User: The target is the bacterial endoribonuclease YbeY.

Target sequence: MMRVLIRSESHYKFDKKLITRAVSQKLLKHIKRSAEVSLSIVGNRKMQALNKTYRDRDYPTDVLSFPLSESADPKIAFVDLPDNVLRLGDIVISYPLAIQLAKDKNLLVDDAIIQLALHGLDHLLGIHHPE

Starting binder: MVRRFRYRGAEILLREIPDGYELKLRMEADEDFSYAKNREEARRIAREVLREALPGEAEIAEERFAEADDGLYLFLLLKRRNQ

The predicted pose of the binder on its target:
């Protein structure tokens, strides 16, 4: 079972079902057990604060990933709860910058959010994509 | 105060705060960068730095990773040992 928890900082408009389906499909391709990932859709003020705290850059970015890696042993990494669900961590997306991406690439907003979410998921899965 | 240096390919910032210390570590991504592998390397580097720079003086209270296209960032919040 793949769980995608989506939270939004405000009344941002997007299709939760479409985003959940895309992220779940990628999880299923890479993980053979129950897994969970959190997705937070935020404004630029919160993203800027996160970027300054963790990357020392005082401006927003389009996506940041925060893995929940609690163990050096890969056999027991991410799982601390009795339900035996692998919790990968959090993906944080700037809604204003997702809107800008949609405009710049002539995408629907939902597709821009999906693109950013899948990119952030690659980081949590340990995958690096060269520009 | 604040110490900035490079160690084993990572950029380190170590700062004293009222209740202890902050350590920030950055590993820059290149073409062969593995986020999963480098999380463990970042921890190893940070522990070596703590052992050298603050021997017996601090313990880790919080650990947080942040990951972006340009690399891996590790944040440690450190408490002073009671001595």
């Amino acid at each position: 079972m793949m769980r995608v928890l989506i939270r939004s900082e405000s009344h941002y408009k997007f299709d939760k079902k479409l985003i959940t389906r895309a992220v779940s499909q990628k999880l299923l391709k890479h993980i053979k057990r129950s897994a969970e990932v959190s997705l937070s859709i935020v404004g630029n003020r919160k993203m800027q604060a996160l970027n300054k705290t963790y990357r020392d850059r005082d401006y927003p970015t389009d996506v940041l990933s925060f893995p929940l890696s609690e163990s050096a042993d890969p056999k027991i990494a991410f799982v601390d709860l009795p339900d035996n669900v692998l919790r990968l961590g959090d993906i944080v997306i700037s809604y204003p910058l997702a809107i800008q991406l949609a405009k710049d690439k002539n995408l629907l907003v939902d597709d821009a959010i999906i693109q950013l979410a899948l990119h952030g998921l690659d980081h949590l899965l340990g995958i690096h994509h060269p520009e | 105060m604040v110490r900035r240096f490079r160690y084993r390919g990572a950029e380190i910032l170590l700062r004293e705060i009222p209740d202890g210390y902050e350590l920030k570590l950055r590993m820059e991504a290149d073409e062969d960068f593995s986020y999963a592998k480098n999380r463990e390397e970042a921890r190893r580097i940070a522990r070596e730095v703590l052992r050298e720079a603050l021997p017996g003086e601090a313990e880790i209270a919080e650990e947080r990773f942040a990951e972006a296209d340009d690399g891996l960032y590790l944040f440690l919040l450190l408490k002073r040992r009671n001595q």

Reply: Every structure and outcome here is a computed prediction rather than a laboratory measurement.

User: How does the binder fare with Leu13→Ile/Glu63→Met? These strand residues only graze target Asp56 and Ser69, respectively.

Reply: The pair is computed to be favorable, so this candidate becomes the parent sequence. Ile13 still grazes Asp56, Met63 has no lasting contact, and binder Arg43 trades its hydrogen bond to target Ser69 for a salt bridge with Glu70. The benefit may be indirect.

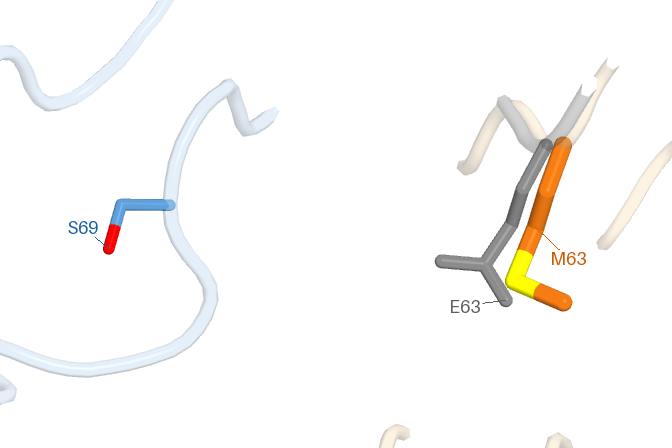
Glu63→Met near target Ser69, with the old side chain gray, the new one orange and the target blue. These views use one predicted model apiece and draw its polar contacts as dashes; only those that persist from model to model count as bonds in the text.

User: What about Arg39→His? This helix arginine rests against target Pro67 and hydrogen-bonds to the backbone of His123 and Leu124.

Reply: It is computed to be unfavorable. Histidine keeps the Pro67 contact but loses both bonds, probably for lack of reach. New contacts from binder Ile13 and Lys24 apparently don't compensate.

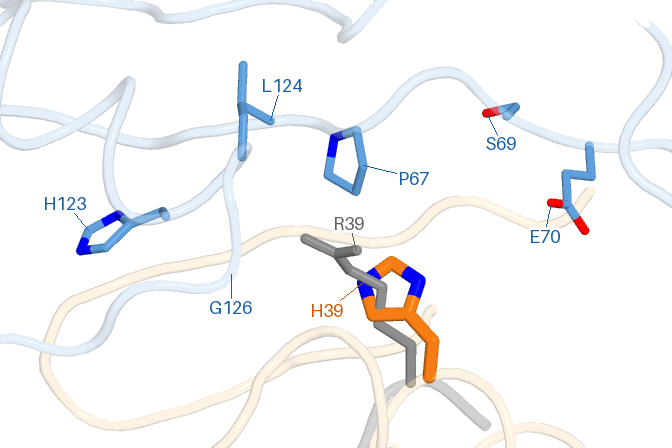
Arg39→His near target Pro67, His123 and Leu124.

User: And Glu67→Asp/Asp69→Pro? Glu67 pairs backbones with target Ser65 and touches Pro67 and His123, while loop residue Asp69 hydrogen-bonds to target His119 and His123.

Reply: This candidate is computed to be strongly unfavorable, with no reliable placement on the target. Aspartate may suit the strand poorly, and proline cannot supply Asp69's side-chain bonds.

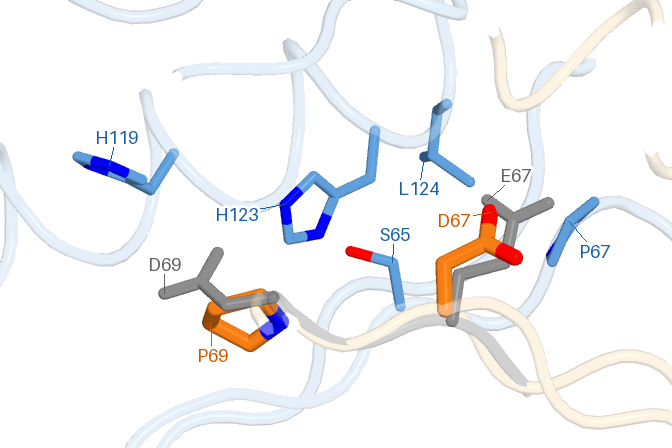
Glu67→Asp/Asp69→Pro with target Ser65, His119 and His123.

User: Does Arg39→Lys preserve the arginine's contacts with target Pro67, His123 and Leu124?

Reply: The mutation is computed to be unfavorable. Only Pro67 remains in contact, and binder Arg43 loses its bridge to target Glu70. Positive charge alone seems unable to replace arginine's hydrogen bonding in this arrangement.

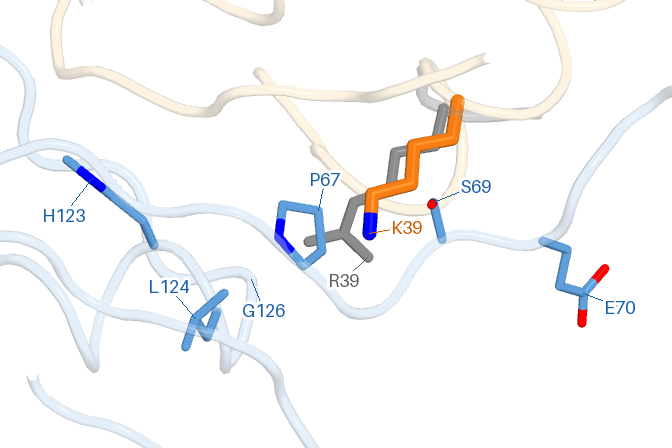
Arg39→Lys near target Pro67, Glu70, His123 and Leu124.

User: What happens with Lys24→Arg/Arg39→Asp? Strand residue Lys24 bonds to the target's Thr53 backbone and Asp56, and Arg39 has those same three partners.

Reply: Together they are computed to be strongly unfavorable, and the binder's position becomes uncertain. An acid near target Glu70 may be repelled, though the two effects can't be separated.

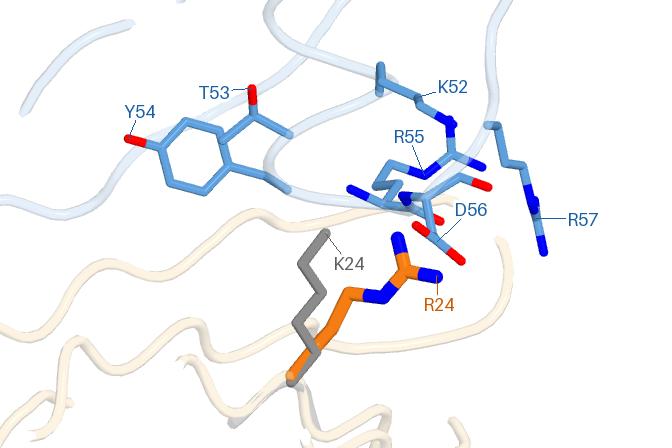
Lys24→Arg, laid onto the earlier pose, near target Thr53 and Asp56.

User: How about Ala66→Val, on the strand lying against target Tyr54 and Phe66?

Reply: It is computed to be about neutral, so the parent sequence stays. Valine additionally reaches target Arg55 and Leu64, suggesting there is room here but little reward for filling it.

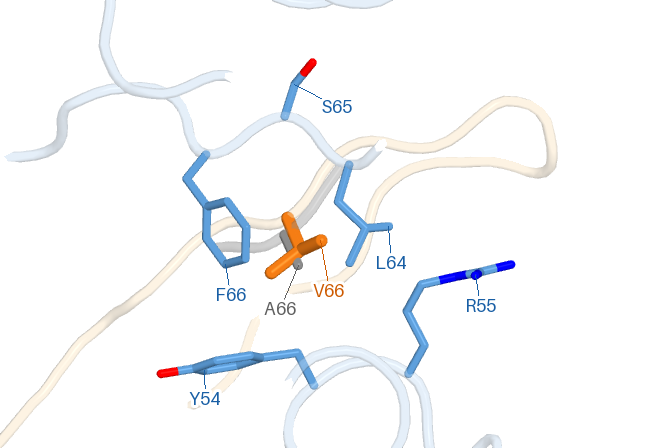
Ala66→Val among target Tyr54, Arg55, Leu64 and Phe66.

User: Loop residue Asp70 forms salt bridges with target Arg55 and Arg57. What does Asp70→Gly do?

Reply: Glycine is computed to be strongly unfavorable, and no dependable complex emerges. It removes the charge that pairs with both arginines and may also loosen the loop.

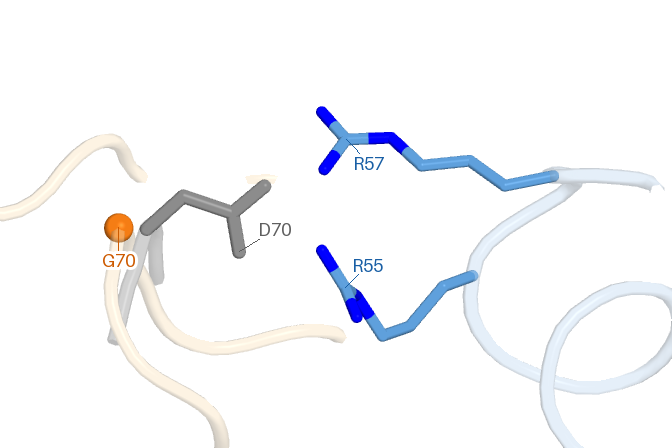
Asp70→Gly beside target Arg55 and Arg57.

User: And Phe33→Gln, where a loop phenylalanine leans on target His128?

Reply: That is computed to be strongly unfavorable. Glutamine finds no stable partner, and binder Tyr35 loses its packing against target Ile127 and His128, despite new contacts elsewhere with Asp56. The ring probably helps seat this region.

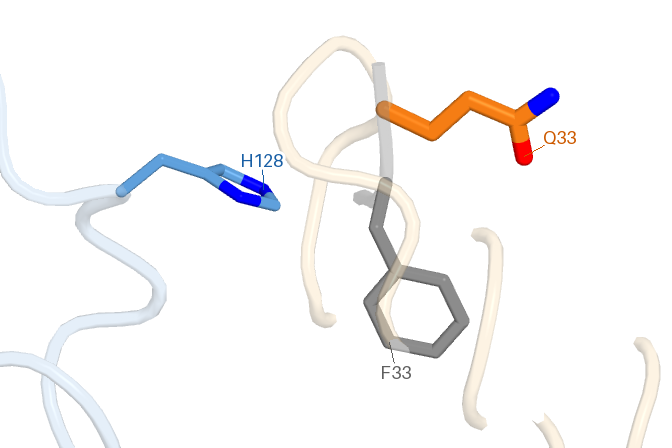
Phe33→Gln near target His128, with the old binder laid onto the new pose.

User: What about Glu67→Ala/Tyr73→Arg? Glu67 meets target Ser65, Pro67 and His123, and strand residue Tyr73 lies against target Tyr54 and Arg55.

Reply: The combination is computed to be strongly unfavorable, leaving the interface unresolved. A new arginine could repel target Arg55 and Arg57, while alanine offers less packing surface.

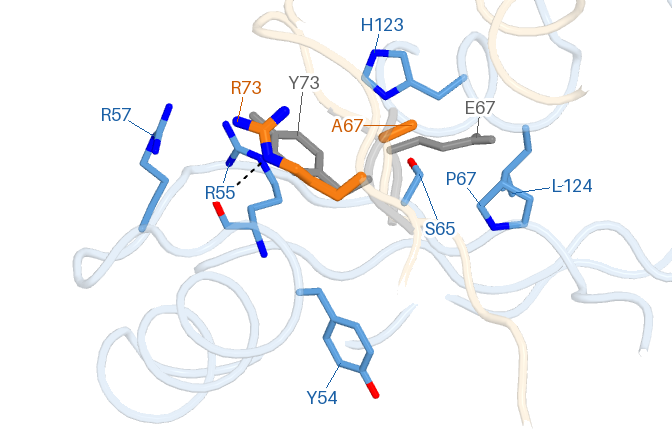
Glu67→Ala/Tyr73→Arg with target Tyr54, Arg55, Pro67 and His123.

User: How does Ala29→Phe/Phe33→Leu fare? Loop residue Ala29 brushes target His128, which Phe33 contacts more fully.

Reply: It is computed to be strongly unfavorable. Neither new residue holds a target contact, and binder Asp30 loses its backbone bond to His128. Leucine may be a poor substitute for the flat ring, though Phe29 could contribute.

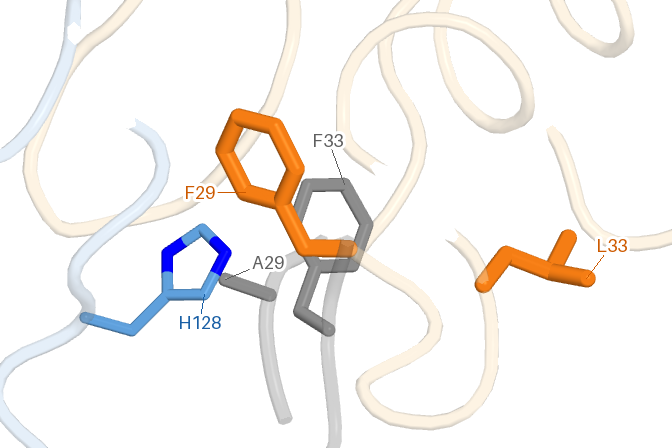
Ala29→Phe/Phe33→Leu near target His128, with the old binder laid onto the new pose.

User: And Ala68→Asp/Phe75→Tyr? These strand residues touch target Arg55 and Tyr54, respectively.

Reply: This pair is computed to be strongly unfavorable and yields no trustworthy pose. Both mutations add polar groups at packing positions, where burying them may be costly.

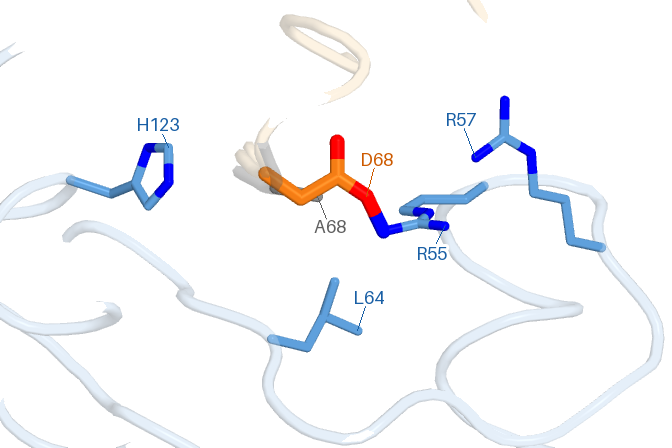
Ala68→Asp near target Arg55, Arg57, Leu64 and His123.

User: What of Glu31→Gln/Phe33→Leu? Loop residue Glu31 skims target His128, Phe33's packing partner.

Reply: The candidate is computed to be strongly unfavorable. Gln31 stays marginal, Leu33 has no persistent contact, and binder Asp30 again loses its bond to His128. Three candidates now suggest that this parent sequence depends on Phe33.

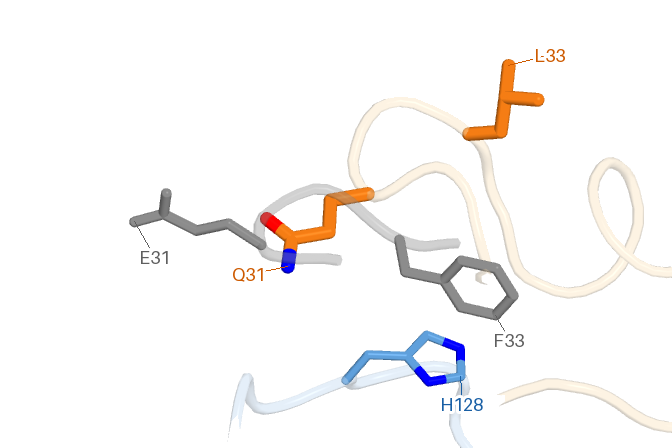
Glu31→Gln/Phe33→Leu near target His128, with the old binder laid onto the new pose.

User: How about Arg39→Glu/Asp70→Glu? Arg39 bonds to the target backbone at His123 and Leu124, and Asp70 bridges target Arg55 and Arg57.

Reply: These are computed to be strongly unfavorable together, with no clear docking arrangement. Glu39 may repel target Glu70, or the longer acid at binder position 70 may fit the arginines poorly.

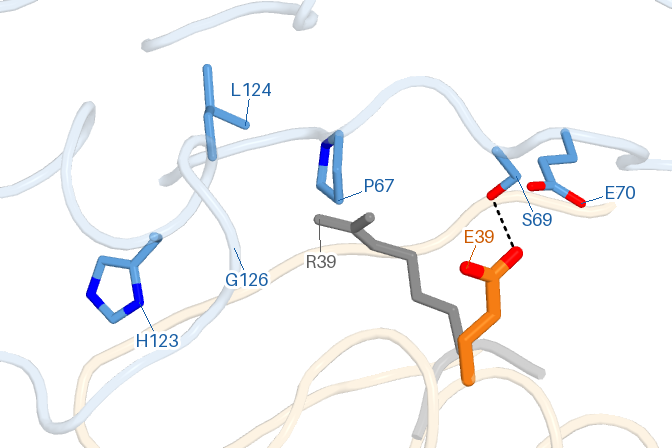
Arg39→Glu near target Glu70, His123 and Leu124.

User: What does Glu67→Ile do where the binder strand meets target Ser65, Pro67 and His123?

Reply: Isoleucine is computed to be favorable and joins the parent sequence. It keeps all three contacts, and its branched, nonpolar side chain probably suits both the strand and the neighboring rings. Binder Arg4, Ile13 and Arg15 gain contacts with target Asp56, while binder Asp30 loses its bond and Tyr35 some packing.

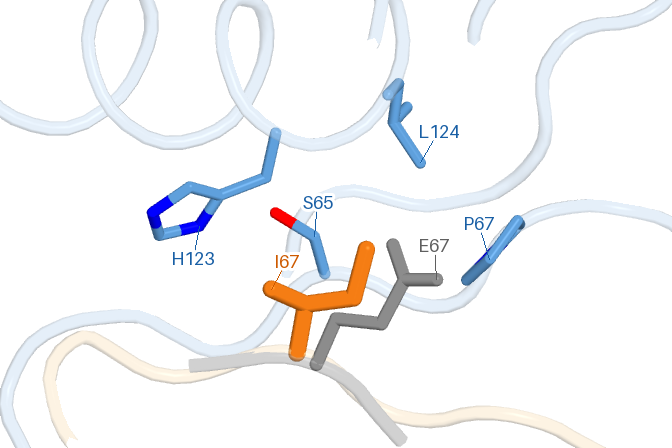
Glu67→Ile with target Ser65, Pro67 and His123.

User: And Glu28→Arg/Arg39→Ala? Strand residue Glu28 has no regular partner, and Arg39 now forms a salt bridge with target Glu70.

Reply: The pair is computed to be favorable and is carried forward. Neither new residue steadily touches the target, so contacts don't explain the gain. Arg39 already lacks its earlier backbone bonds, which may make it dispensable here.

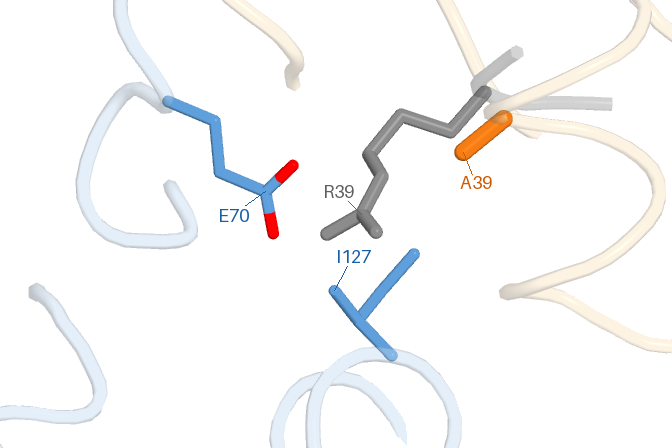
Arg39→Ala near target Glu70 and Ile127.

User: What about Arg64→Phe/Asp69→Asn? Strand residue Arg64 sits against target Tyr54, and Asp69 both touches and hydrogen-bonds to target His119.

Reply: This is computed to be strongly unfavorable. Phe64 still meets Tyr54, and Asn69 keeps the bond but not the packing. Binder Tyr73 also loses its bond to target Arg57. The charge at 69 may matter, but neither mutation is tested alone.

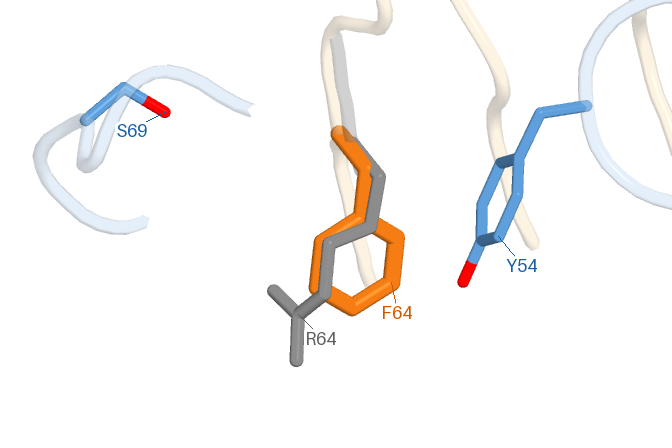
Arg64→Phe near target Tyr54 and Ser69.

User: How does Tyr35→Ile/Ala36→Ile fare in the helix? Tyr35 now covers target His123, Gly126 and Ile127, while Ala36 has no consistent contact.

Reply: The change is computed to be unfavorable. Ile35 retains His123 and Gly126 but misses Ile127, and Ile36 adds no contact. Tyrosine's broad ring probably spans this patch better.

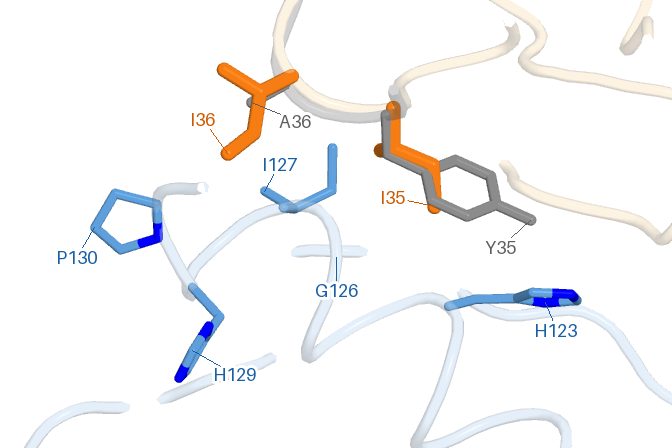
Tyr35→Ile/Ala36→Ile with target His123, Gly126 and Ile127.

User: And Phe65→Tyr/Asp69→Pro? Strand residue Phe65 rests on target Pro67, and Asp69 bonds to target His119.

Reply: Together they are computed to be strongly unfavorable. Tyr65 keeps the Pro67 contact, but Pro69 loses His119 and only brushes target His123, making proline the likelier cause.

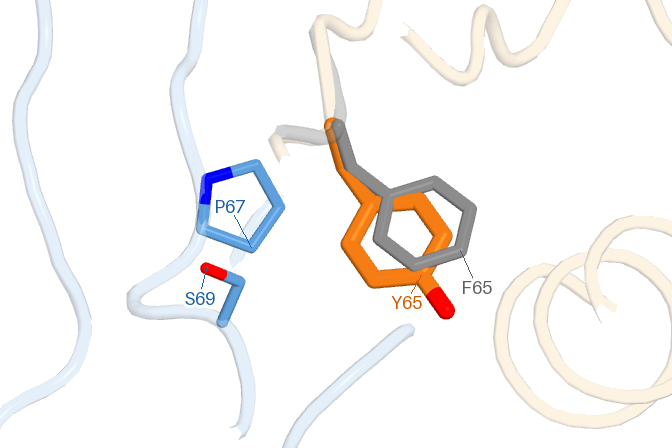
Phe65→Tyr near target Pro67 and Ser69.

User: Which candidate is best overall?

Reply: The one carrying Leu13→Ile/Glu28→Arg/Arg39→Ala/Glu63→Met/Glu67→Ile is computed to be far more favorable than the start, with a confidently predicted interface.

Final binder: MVRRFRYRGAEIILREIPDGYELKLRMRADEDFSYAKNAEEARRIAREVLREALPGEAEIAEMRFAIADDGLYLFLLLKRRNQ

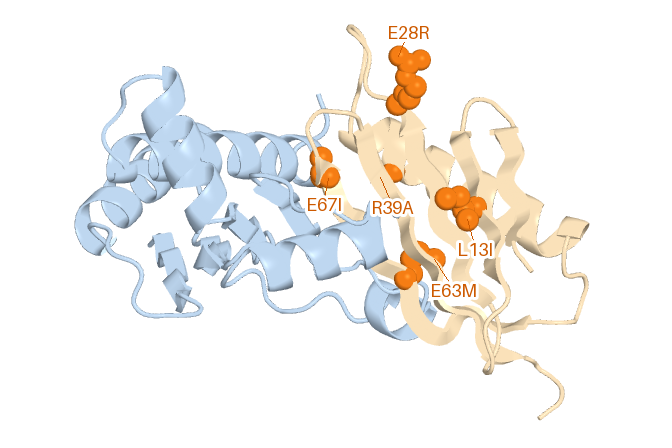
The final complex, with the target pale blue, the binder pale orange and the changed side chains as orange spheres.

User: What does this target want from a binder?

Reply: The predictions favor a binder strand that pairs with target Ser65 through position 67, where isoleucine does better than glutamate. Around it, binder Phe65, Ala66, Ala68, Tyr73 and Phe75 supply aromatic or small nonpolar surfaces for target Tyr54, Arg55, Phe66 and Pro67. Valine also fits at 66.

They also favor aspartates at binder 69 and 70, facing target His119 and the Arg55 and Arg57 pair. Basic side chains at binder 15 and 24 meet target Asp56, and binder Arg43 meets target Glu70. Aromatic rings are preferred at binder 33 and 35, although Phe33 makes no steady contact in the final model.

The predictions argue against glycine at binder 70 and glutamine at 33. Less certainly, because the evidence comes from paired mutations, they disfavor proline at 69, acids at 39 or 68, and arginine at 73. Position 39 appears to depend on context: arginine beats histidine and lysine while it bonds to the target backbone, yet the best candidate carries alanine.